Researcher: The target is UPF0235 protein Ga0061063_1888, from Pseudomonadota: MKTWLAVQDGTLRITLYVQPGARKTELAGEHDGALKIRLAAPPVDGKANAALVLWLAEALGVPRRCVCLVSGERSRNKLLVVDAPITADEVVARLAG

The starting binder is an antibody Fv: VH: QVQLQESGPGLVKPSETLSLTCTVSGFSLTSLGYHWVRQAPGKGLEWLGVIDDDGSTKYNTPFTSRLTISVDTSKNQFSLKLSSVTAADTAVYYCARQVTERILHWGQGTLVTVSS VL: EIVLTQSPDFQSVTPKEKVTITCRASQSVGRYLHWYQQKPDQSPKLLIKHATYLLSGIPSRFSGSGSGTDFTLTINSLEAEDAATYYCQQNRSDLWTFGQGTKLEIK

This is the structural model for those sequences.
């Protein structure tokens, strides 16, 4: 299991380190055990967070309502939860493969 | 604990607007959306629509011309307005909250009767 | 619109019997299919999410199976408290739909 991925109560919890203001959204390895992402969105909390949620849902192939930001609204360190019928292995394959 | 409570008039006249409020109380994780679902007497559950934290809405197709869902974050409330009601809109109306642990929290439901 | 059709509409059952309820979707929902229990004068209660995942606090006699268009809720040894109406619900699309319901009564 990756350090940025956990399963709790049938949900997937993903820890991200987010750098907003990028020219394109891309994964950039790990940062302090979190999955690092450069995000193509302005560094404005509401807009960057909304862009991140939408990007993750699309990257995992799940409906937007299956993805929620649960902590780190004003932090680069963010915790997202995915409640969808997708396994931890599938998440790793889609995000790290 | 998070609780949802529907409130509003239990009796509405035909052709008028049905208006309900759902009050959310307690400490909770970030919500994925706030839903309205109804159930006519002796019938099944009917999904009406949802509003997200940012005010974006999605309505069930038969209701798109009559239904408005809104949110008032200062009061921790979301609301339902259904215009031009008929007897077919008589139902128990539930508000429901979609949360991060995937458990949909439901209100107790409130019966609204449409009658002259 | 994704239509969910449950079978049977009604079943009268004896305690300790195995009960099977089916749900058929008009188009594939993958495993975005959920089961709710509703007792008289109560709000619905989520039992199973994503076709097969039994929620915490729900008795192990409940189980779910299926994927795509055909789904089953099973109560392995029915208890009196299981008398209720059961609904399947899909959220594969943003436009949620419920099945018409299956009412279980105790003989």
């Amino acid at each position: 299991m990756k350090t940025w991925l956990a399963v709790q109560d049938g949900t997937l919890r993903i820890t991200l380190y987010v750098q907003p203001g990028a020219r394109k959204t891309e994964l950039a390895g790990e940062h302090d055990g979190a999955l690092k992402i450069r995000l193509a969105a302005p560094p404005v909390d509401g807009k960057a967070n909304a862009a991140l949620v939408l990007w993750l849902a699309e990257a995992l192939g799940v409906p937007r309502r299956c993805v929620c930001l649960v902590s780190g609204e004003r932090s680069r360190n963010k915790l997202l939860v995915v409640d969808a019928p997708i396994t931890a292995d599938e998440v790793v394959a889609r995000l790290a493969g | 604990q998070v609780q949802l409570q529907e409130s509003g008039p239990g009796l509405v006249k035909p052709s008028e607007t049905l208006s309900l409020t759902c009050t959310v109380s307690g400490f909770s994780l970030t919500s994925l959306g706030y839903h309205w679902v109804r159930q006519a007497p002796g019938k099944g559950l009917e999904w009406l629509g949802v509003i997200d934290d940012d005010g974006s809405t999605k309505y069930n197709t038969p209701f798109t011309s009559r239904l408005t869902i809104s949110v008032d974050t200062s009061k921790n409330q979301f609301s339902l307005k259904l215009s031009s009601v008929t007897a077919a809109d008589t139902a128990v109306y539930y508000c429901a909250r979609q949360v991060t642990e995937r458990i949909l929290h439901w209100g107790q439901g409130t019966l609204v009767t449409v009658s002259s | 619109e994704i239509v969910l059709t449950q079978s049977p509409d009604f079943q009268s059952v004896t305690p300790k019997e195995k009960v099977t309820i089916t749900c058929r979707a008009s188009q594939s929902v993958g495993r975005y299919l959920h089961w709710y229990q509703q007792k008289p004068d109560q709000s619905p209660k989520l039992l199973i999410k994503h076709a097969t995942y039994l929620l915490s606090g729900i008795p192990s006699r409940f189980s779910g199976s299926g994927s795509g268009t055909d789904f089953t809720l099973t109560i392995n040894s029915l208890e009196a408290e299981d008398a209720a109406t059961y609904y399947c619900q899909q959220n594969r699309s943003d436009l949620w739909t419920f099945g018409q319901g299956t009412k279980l009564e105790i003989k």

Which part of the target is involved?

Modeller: The site spans helical Arg65 and Cys66, strand residues Thr11, Cys68 and Val81, and loop residues Asp9, Gly10, Pro63, Asp83, Ala84 and Pro85. Target residues have no prefix; H: and L: mark the binder's heavy and light chains, each numbered sequentially. Every structure and outcome here reflects a computed prediction, not a laboratory measurement.

Researcher: What happens with tyrosine in place of H:Leu32 in CDR-H1 and threonine in place of L:Tyr53 in CDR-L2?

Modeller: Predicted affinity is lower. Neither this variant nor the start has a reliable pose, so contacts cannot explain why. The start remains the template, meaning the best design so far.

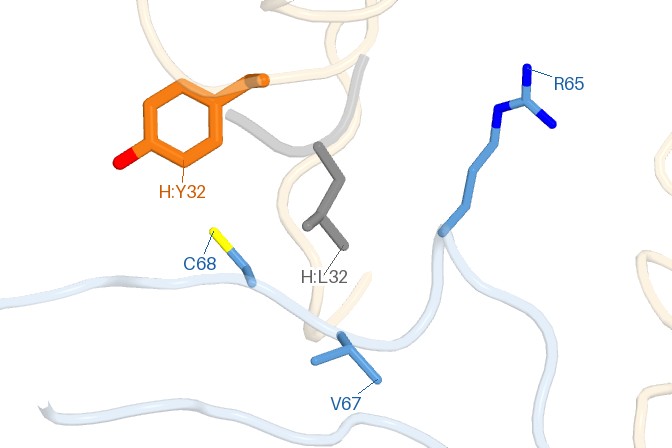
Tyrosine in place of H:Leu32 near Arg65 and Cys68, with the old side chain gray, the new orange and target residues blue. Only one of the repeated predictions is pictured each time, with dashes for its possible hydrogen bonds; the text goes by what most predictions agree on, which may be fewer bonds.

Researcher: And asparagine in place of L:Tyr32, in CDR-L1?

Modeller: It underperforms in silico. An aromatic ring gives way to a small amide, and the binder's placement stays uncertain.

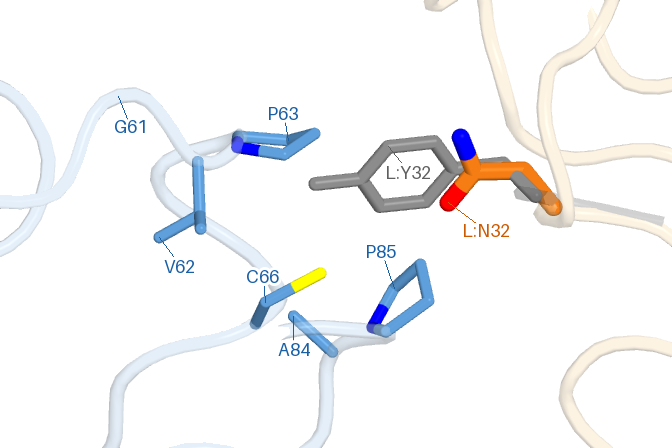
Asparagine in place of L:Tyr32, with Pro63, Cys66 and Pro85.

Researcher: What about asparagine in place of H:Arg102 in CDR-H3, valine in place of L:Tyr32 and threonine in place of L:Tyr53?

Modeller: This variant is predicted to bind more weakly. All three side chains shrink, but there is still no dependable interface to interpret.

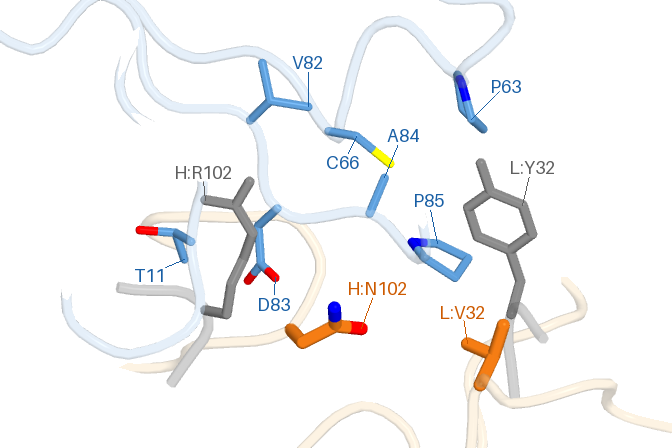
Valine in place of L:Tyr32 and asparagine in place of H:Arg102, with Pro63, Asp83 and Pro85.

Researcher: Glutamine in place of H:Asp52, in CDR-H2?

Modeller: Predicted affinity is far higher, and this becomes the template. A confident pose appears, although the glutamine makes no consistent target contact. Removing a negative charge may help indirectly, perhaps through loop shape.

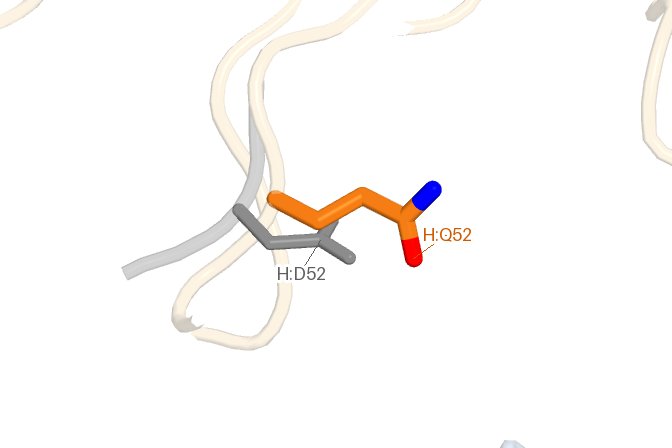
Glutamine in place of H:Asp52, with the earlier binder overlaid on the new pose and no target residue close enough to draw.

Researcher: Tyrosine in place of H:Leu32, with serine in place of H:Thr100 and glutamate in place of H:Ile103 in CDR-H3?

Modeller: The variant is predicted to bind far more weakly, and its pose becomes uncertain. In the template, H:Thr100 lies against Asp83 and hydrogen-bonds to it, H:Leu32 grazes Arg65, and H:Ile103 has no lasting contact. Disturbing the Asp83 contact is plausible, but no substitution is isolated.

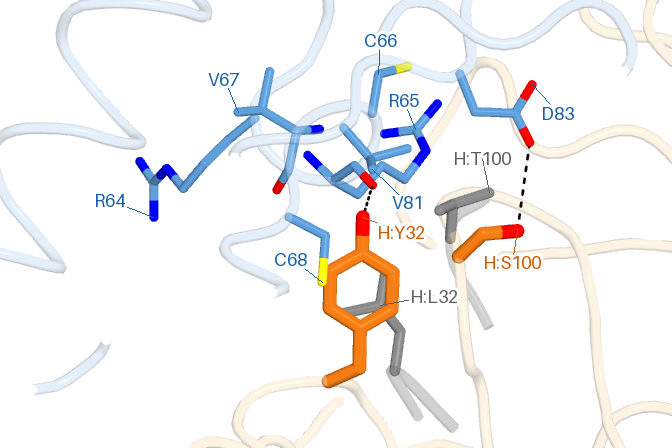
Serine in place of H:Thr100 and tyrosine in place of H:Leu32, with Arg65, Cys68 and Asp83.

Researcher: Aspartate in place of H:Glu101 in CDR-H3, asparagine in place of L:Tyr53 and tyrosine in place of L:Asn91 in CDR-L3?

Modeller: Predicted affinity is much lower, again without a reliable pose. The template holds Arg65 through a salt bridge from H:Glu101 and a hydrogen bond from the L:Asn91 backbone. L:Tyr53 rests on Asp9 and Gly10, hydrogen-bonding to the latter's backbone. Any of these contacts could be disrupted.

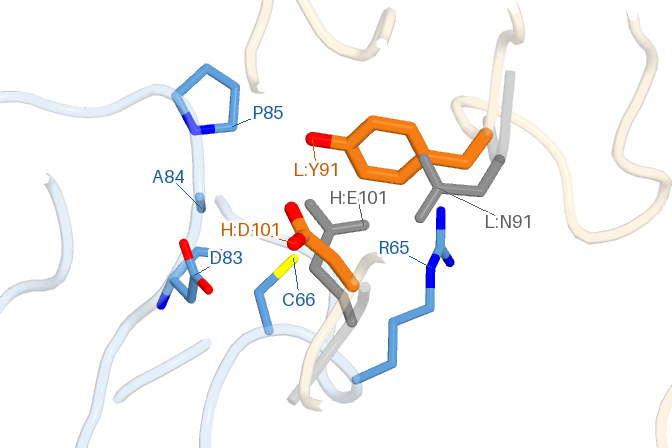
Aspartate in place of H:Glu101 and tyrosine in place of L:Asn91, with Arg65, Cys66 and Asp83.

Researcher: How does proline in place of H:Glu101 fare?

Modeller: Predicted affinity is about the same, so the template stays. Proline sits against Cys66, Cys68 and Asp83, giving up the Arg65 salt bridge but removing a negative charge beside Asp83. Elsewhere, hydrogen bonds form to Asp9, Arg65 and Asp83, while H:Arg102 loses its Asp83 salt bridge and L:Arg31 its bond to Pro85. Gains and losses may cancel.

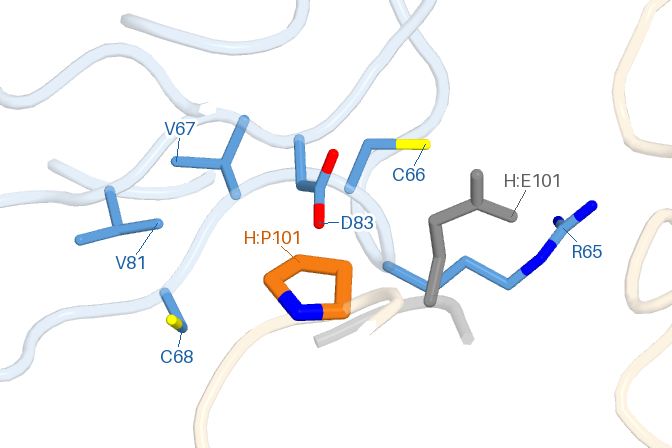
Proline in place of H:Glu101, with Arg65, Cys66, Cys68 and Asp83.

Researcher: Alanine in place of H:Glu101, phenylalanine in place of L:Tyr32 and threonine in place of L:Tyr53?

Modeller: That combination underperforms in silico. Phenylalanine keeps the ring contacts with Pro63, Cys66 and Pro85, but alanine and threonine only skim their neighbours. The Arg65 salt bridge, the L:Tyr53 bond to Gly10 and the L:Arg31 bond to Pro85 disappear, which may together explain the decline.

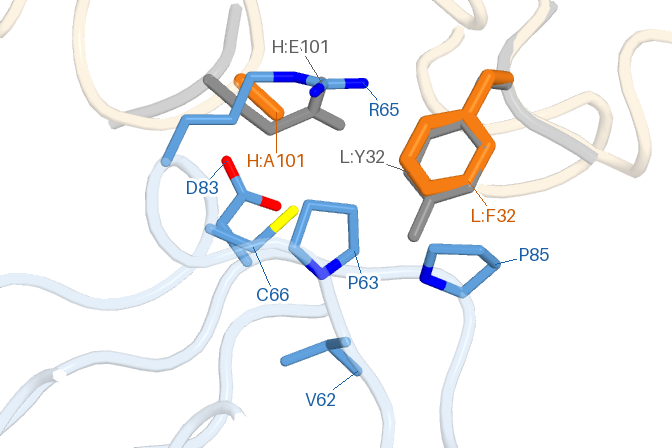
Phenylalanine in place of L:Tyr32 and alanine in place of H:Glu101, with Pro63, Arg65 and Asp83.

Researcher: Leucine in place of H:Gln52 and serine in place of H:Arg102?

Modeller: This variant is predicted to bind more tightly and becomes the template. Neither residue at H:52 consistently touches the target. Serine exchanges arginine's salt bridge with Asp83 for backbone and side-chain hydrogen bonds. A compact donor may suit that carboxylate, though leucine could contribute indirectly.

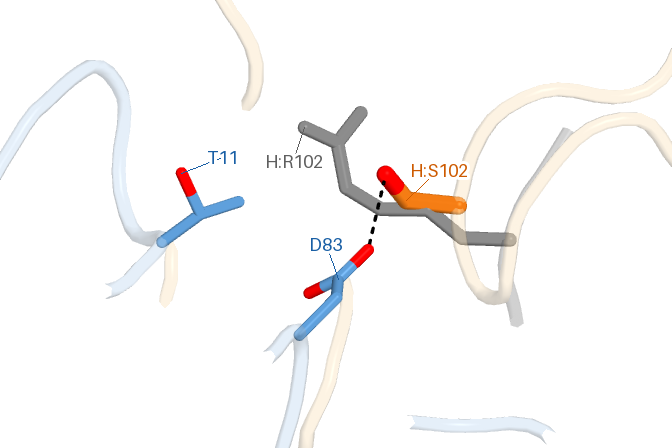
Serine in place of H:Arg102, with Thr11 and Asp83.

Researcher: Methionine in place of H:Glu101 and arginine in place of L:Tyr53?

Modeller: Predicted affinity is far lower. Methionine lies against Arg65, Cys66 and Asp83 but cannot form glutamate's salt bridge. Arginine gives up tyrosine's Asp9 packing, and the H:Ser102 backbone releases Asp83. New hydrogen bonds, including arginine's to the Ala84 and Ile86 backbones, apparently do not compensate.

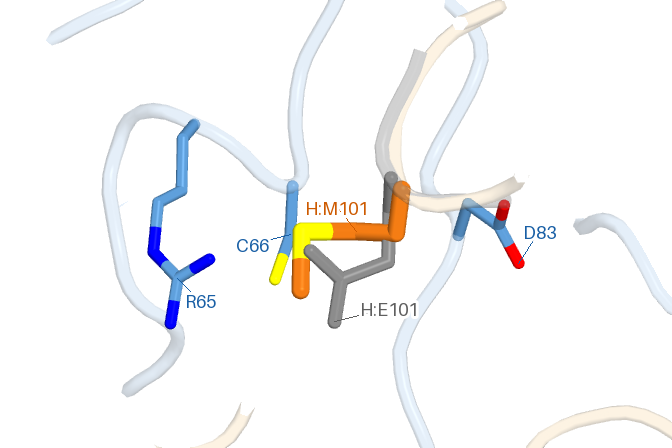
Methionine in place of H:Glu101, with Arg65, Cys66 and Asp83.

Researcher: Asparagine in place of H:Thr100 and arginine in place of H:Glu101?

Modeller: The pair underperforms by a wide margin in silico. Asparagine fits closer against Asp83, but arginine puts a positive charge beside Arg65 where a salt bridge was, and L:Asn91 loses its bond there. Repulsion is a likely contributor, though the substitutions cannot be separated.

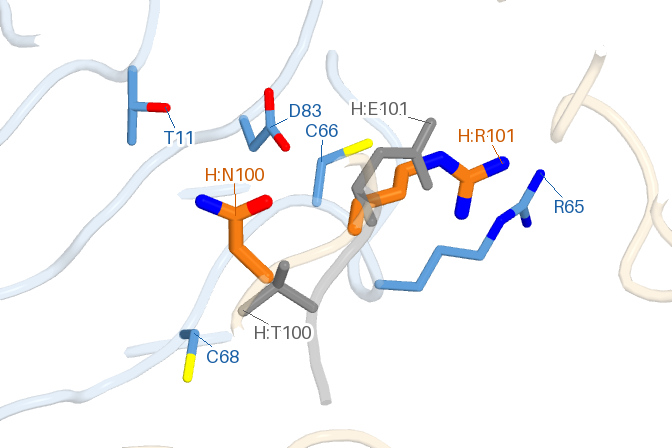
Arginine in place of H:Glu101 and asparagine in place of H:Thr100, with Arg65, Cys68 and Asp83.

Researcher: What does isoleucine in place of L:His50, in CDR-L2, do?

Modeller: The variant is predicted to bind much more weakly. Both side chains cover Asp83, Ala84 and Pro85, but now L:Tyr32 leaves Pro63, and L:Tyr53 loses its Asp9 packing and Gly10 bond. Replacing a flat ring with a branched chain seems to unsettle the neighbours.

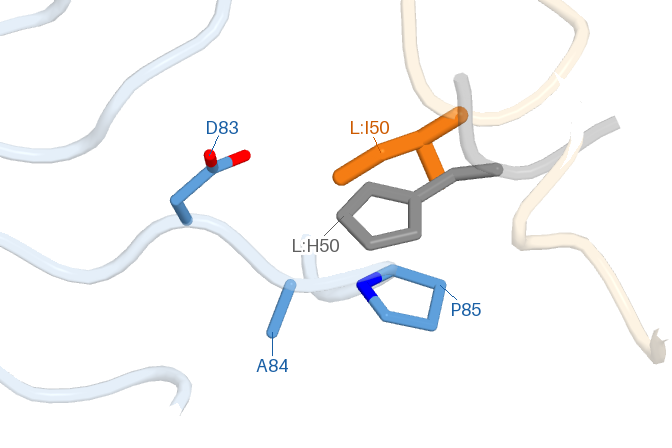
Isoleucine in place of L:His50, with Asp83, Ala84 and Pro85.

Researcher: Phenylalanine in place of L:Tyr32, threonine in place of L:Tyr53 and, in CDR-L3, tyrosine in place of L:Arg92?

Modeller: This outperforms the template in silico, and all three substitutions carry forward. Phenylalanine adds Cys66 to the ring's contacts with Pro63 and Pro85, a largely nonpolar patch. Threonine loses tyrosine's packing and hydrogen bond, merely brushing Gly10, while either residue at L:92 just grazes Arg65. Contacts explain the gain poorly, and the same phenylalanine and threonine underperform alongside H:Ala101, so context seems to matter.

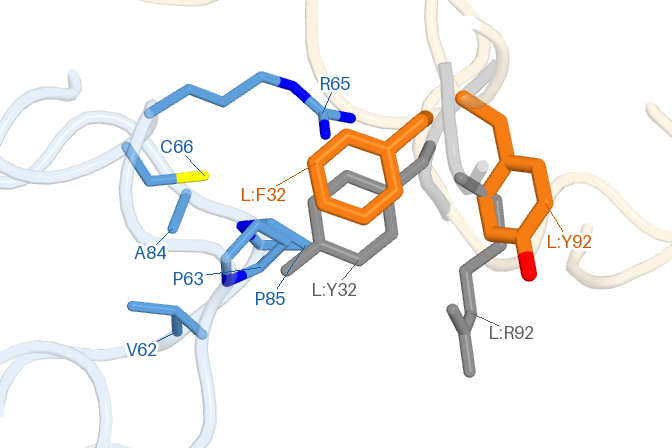
Phenylalanine in place of L:Tyr32 and tyrosine in place of L:Arg92, with Pro63, Arg65, Cys66 and Pro85.

Researcher: Asparagine in place of H:Ser102 and, in CDR-L1, tryptophan in place of L:Arg31?

Modeller: Predicted affinity is sharply lower. Asparagine hardly reaches Asp83, losing serine's hydrogen bonds. Tryptophan spreads across Pro63, Cys66, Ala84 and Pro85 but lacks arginine's bond to the Pro85 backbone, and L:Phe32 comes off Pro85. Broader packing seems a poor exchange for those polar contacts.

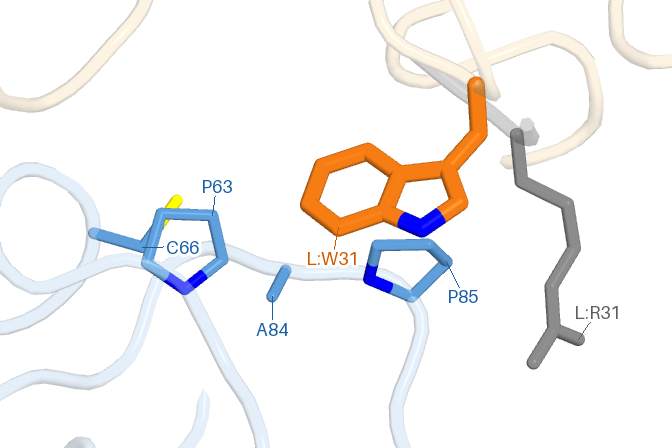
Tryptophan in place of L:Arg31, with Pro63, Cys66, Ala84 and Pro85.

Researcher: Asparagine in place of L:Ser56, in CDR-L2?

Modeller: Predicted affinity is essentially unchanged, and the template stays. Asparagine rests against Asp9, which serine only brushes, but the added contact seems to count for little.

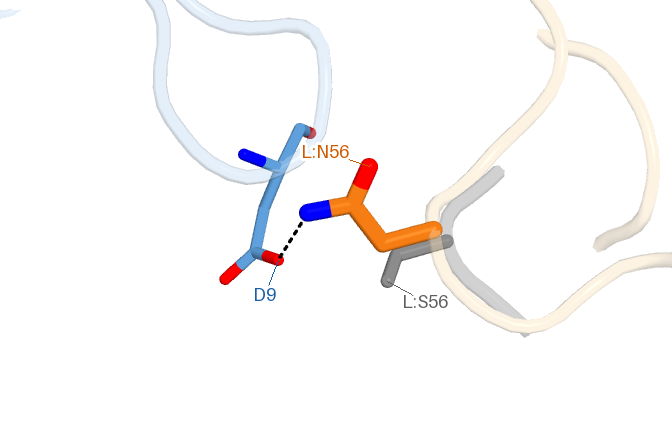
Asparagine in place of L:Ser56, with Asp9.

Researcher: Which design is best overall?

Modeller: The one carrying H:Leu52, H:Ser102, L:Phe32, L:Thr53 and L:Tyr92: VH: QVQLQESGPGLVKPSETLSLTCTVSGFSLTSLGYHWVRQAPGKGLEWLGVILDDGSTKYNTPFTSRLTISVDTSKNQFSLKLSSVTAADTAVYYCARQVTESILHWGQGTLVTVSS VL: EIVLTQSPDFQSVTPKEKVTITCRASQSVGRFLHWYQQKPDQSPKLLIKHATTLLSGIPSRFSGSGSGTDFTLTINSLEAEDAATYYCQQNYSDLWTFGQGTKLEIK

It has a confidently modelled interface and is predicted to bind far more tightly than the start.

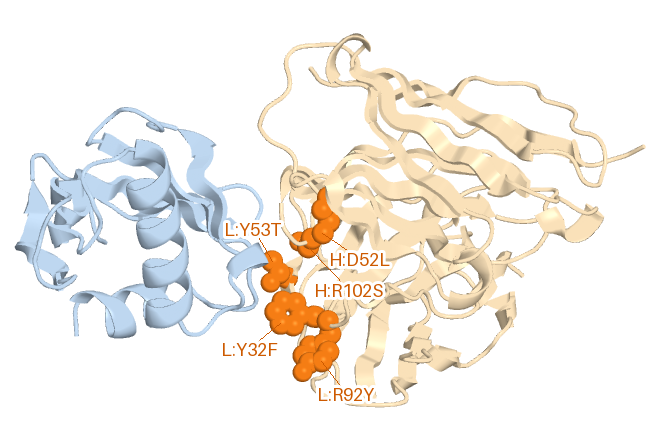
The whole final complex, with the target pale blue, the binder pale orange and side chains that differ from the start as orange spheres.

Researcher: What does this target want from a binder?

Modeller: The predictions favor surrounding Asp83 with small hydrogen-bond donors, H:Thr100 and H:Ser102, plus a positive charge from framework L:Lys49, which also bonds to Gly10. Arg65 pairs with H:Glu101 and the L:Asn91 backbone, although proline's tolerance at H:101 suggests the salt bridge is replaceable. For packing, they favor an aromatic L:32 over Pro63, Cys66 and Pro85, the L:His50 ring across Asp83 to Pro85, and H:Leu32 against Cys68, with L:Arg31 bonding to the Pro85 backbone.

They disfavor aspartate at H:52 and isoleucine at L:50, each on the evidence of a single substitution, and likewise asparagine at L:32, though without a reliable pose. Arginine, methionine, alanine or aspartate at H:101, asparagine at H:102, tyrosine at H:32 and tryptophan at L:31 also look best avoided, but those appear only in combinations.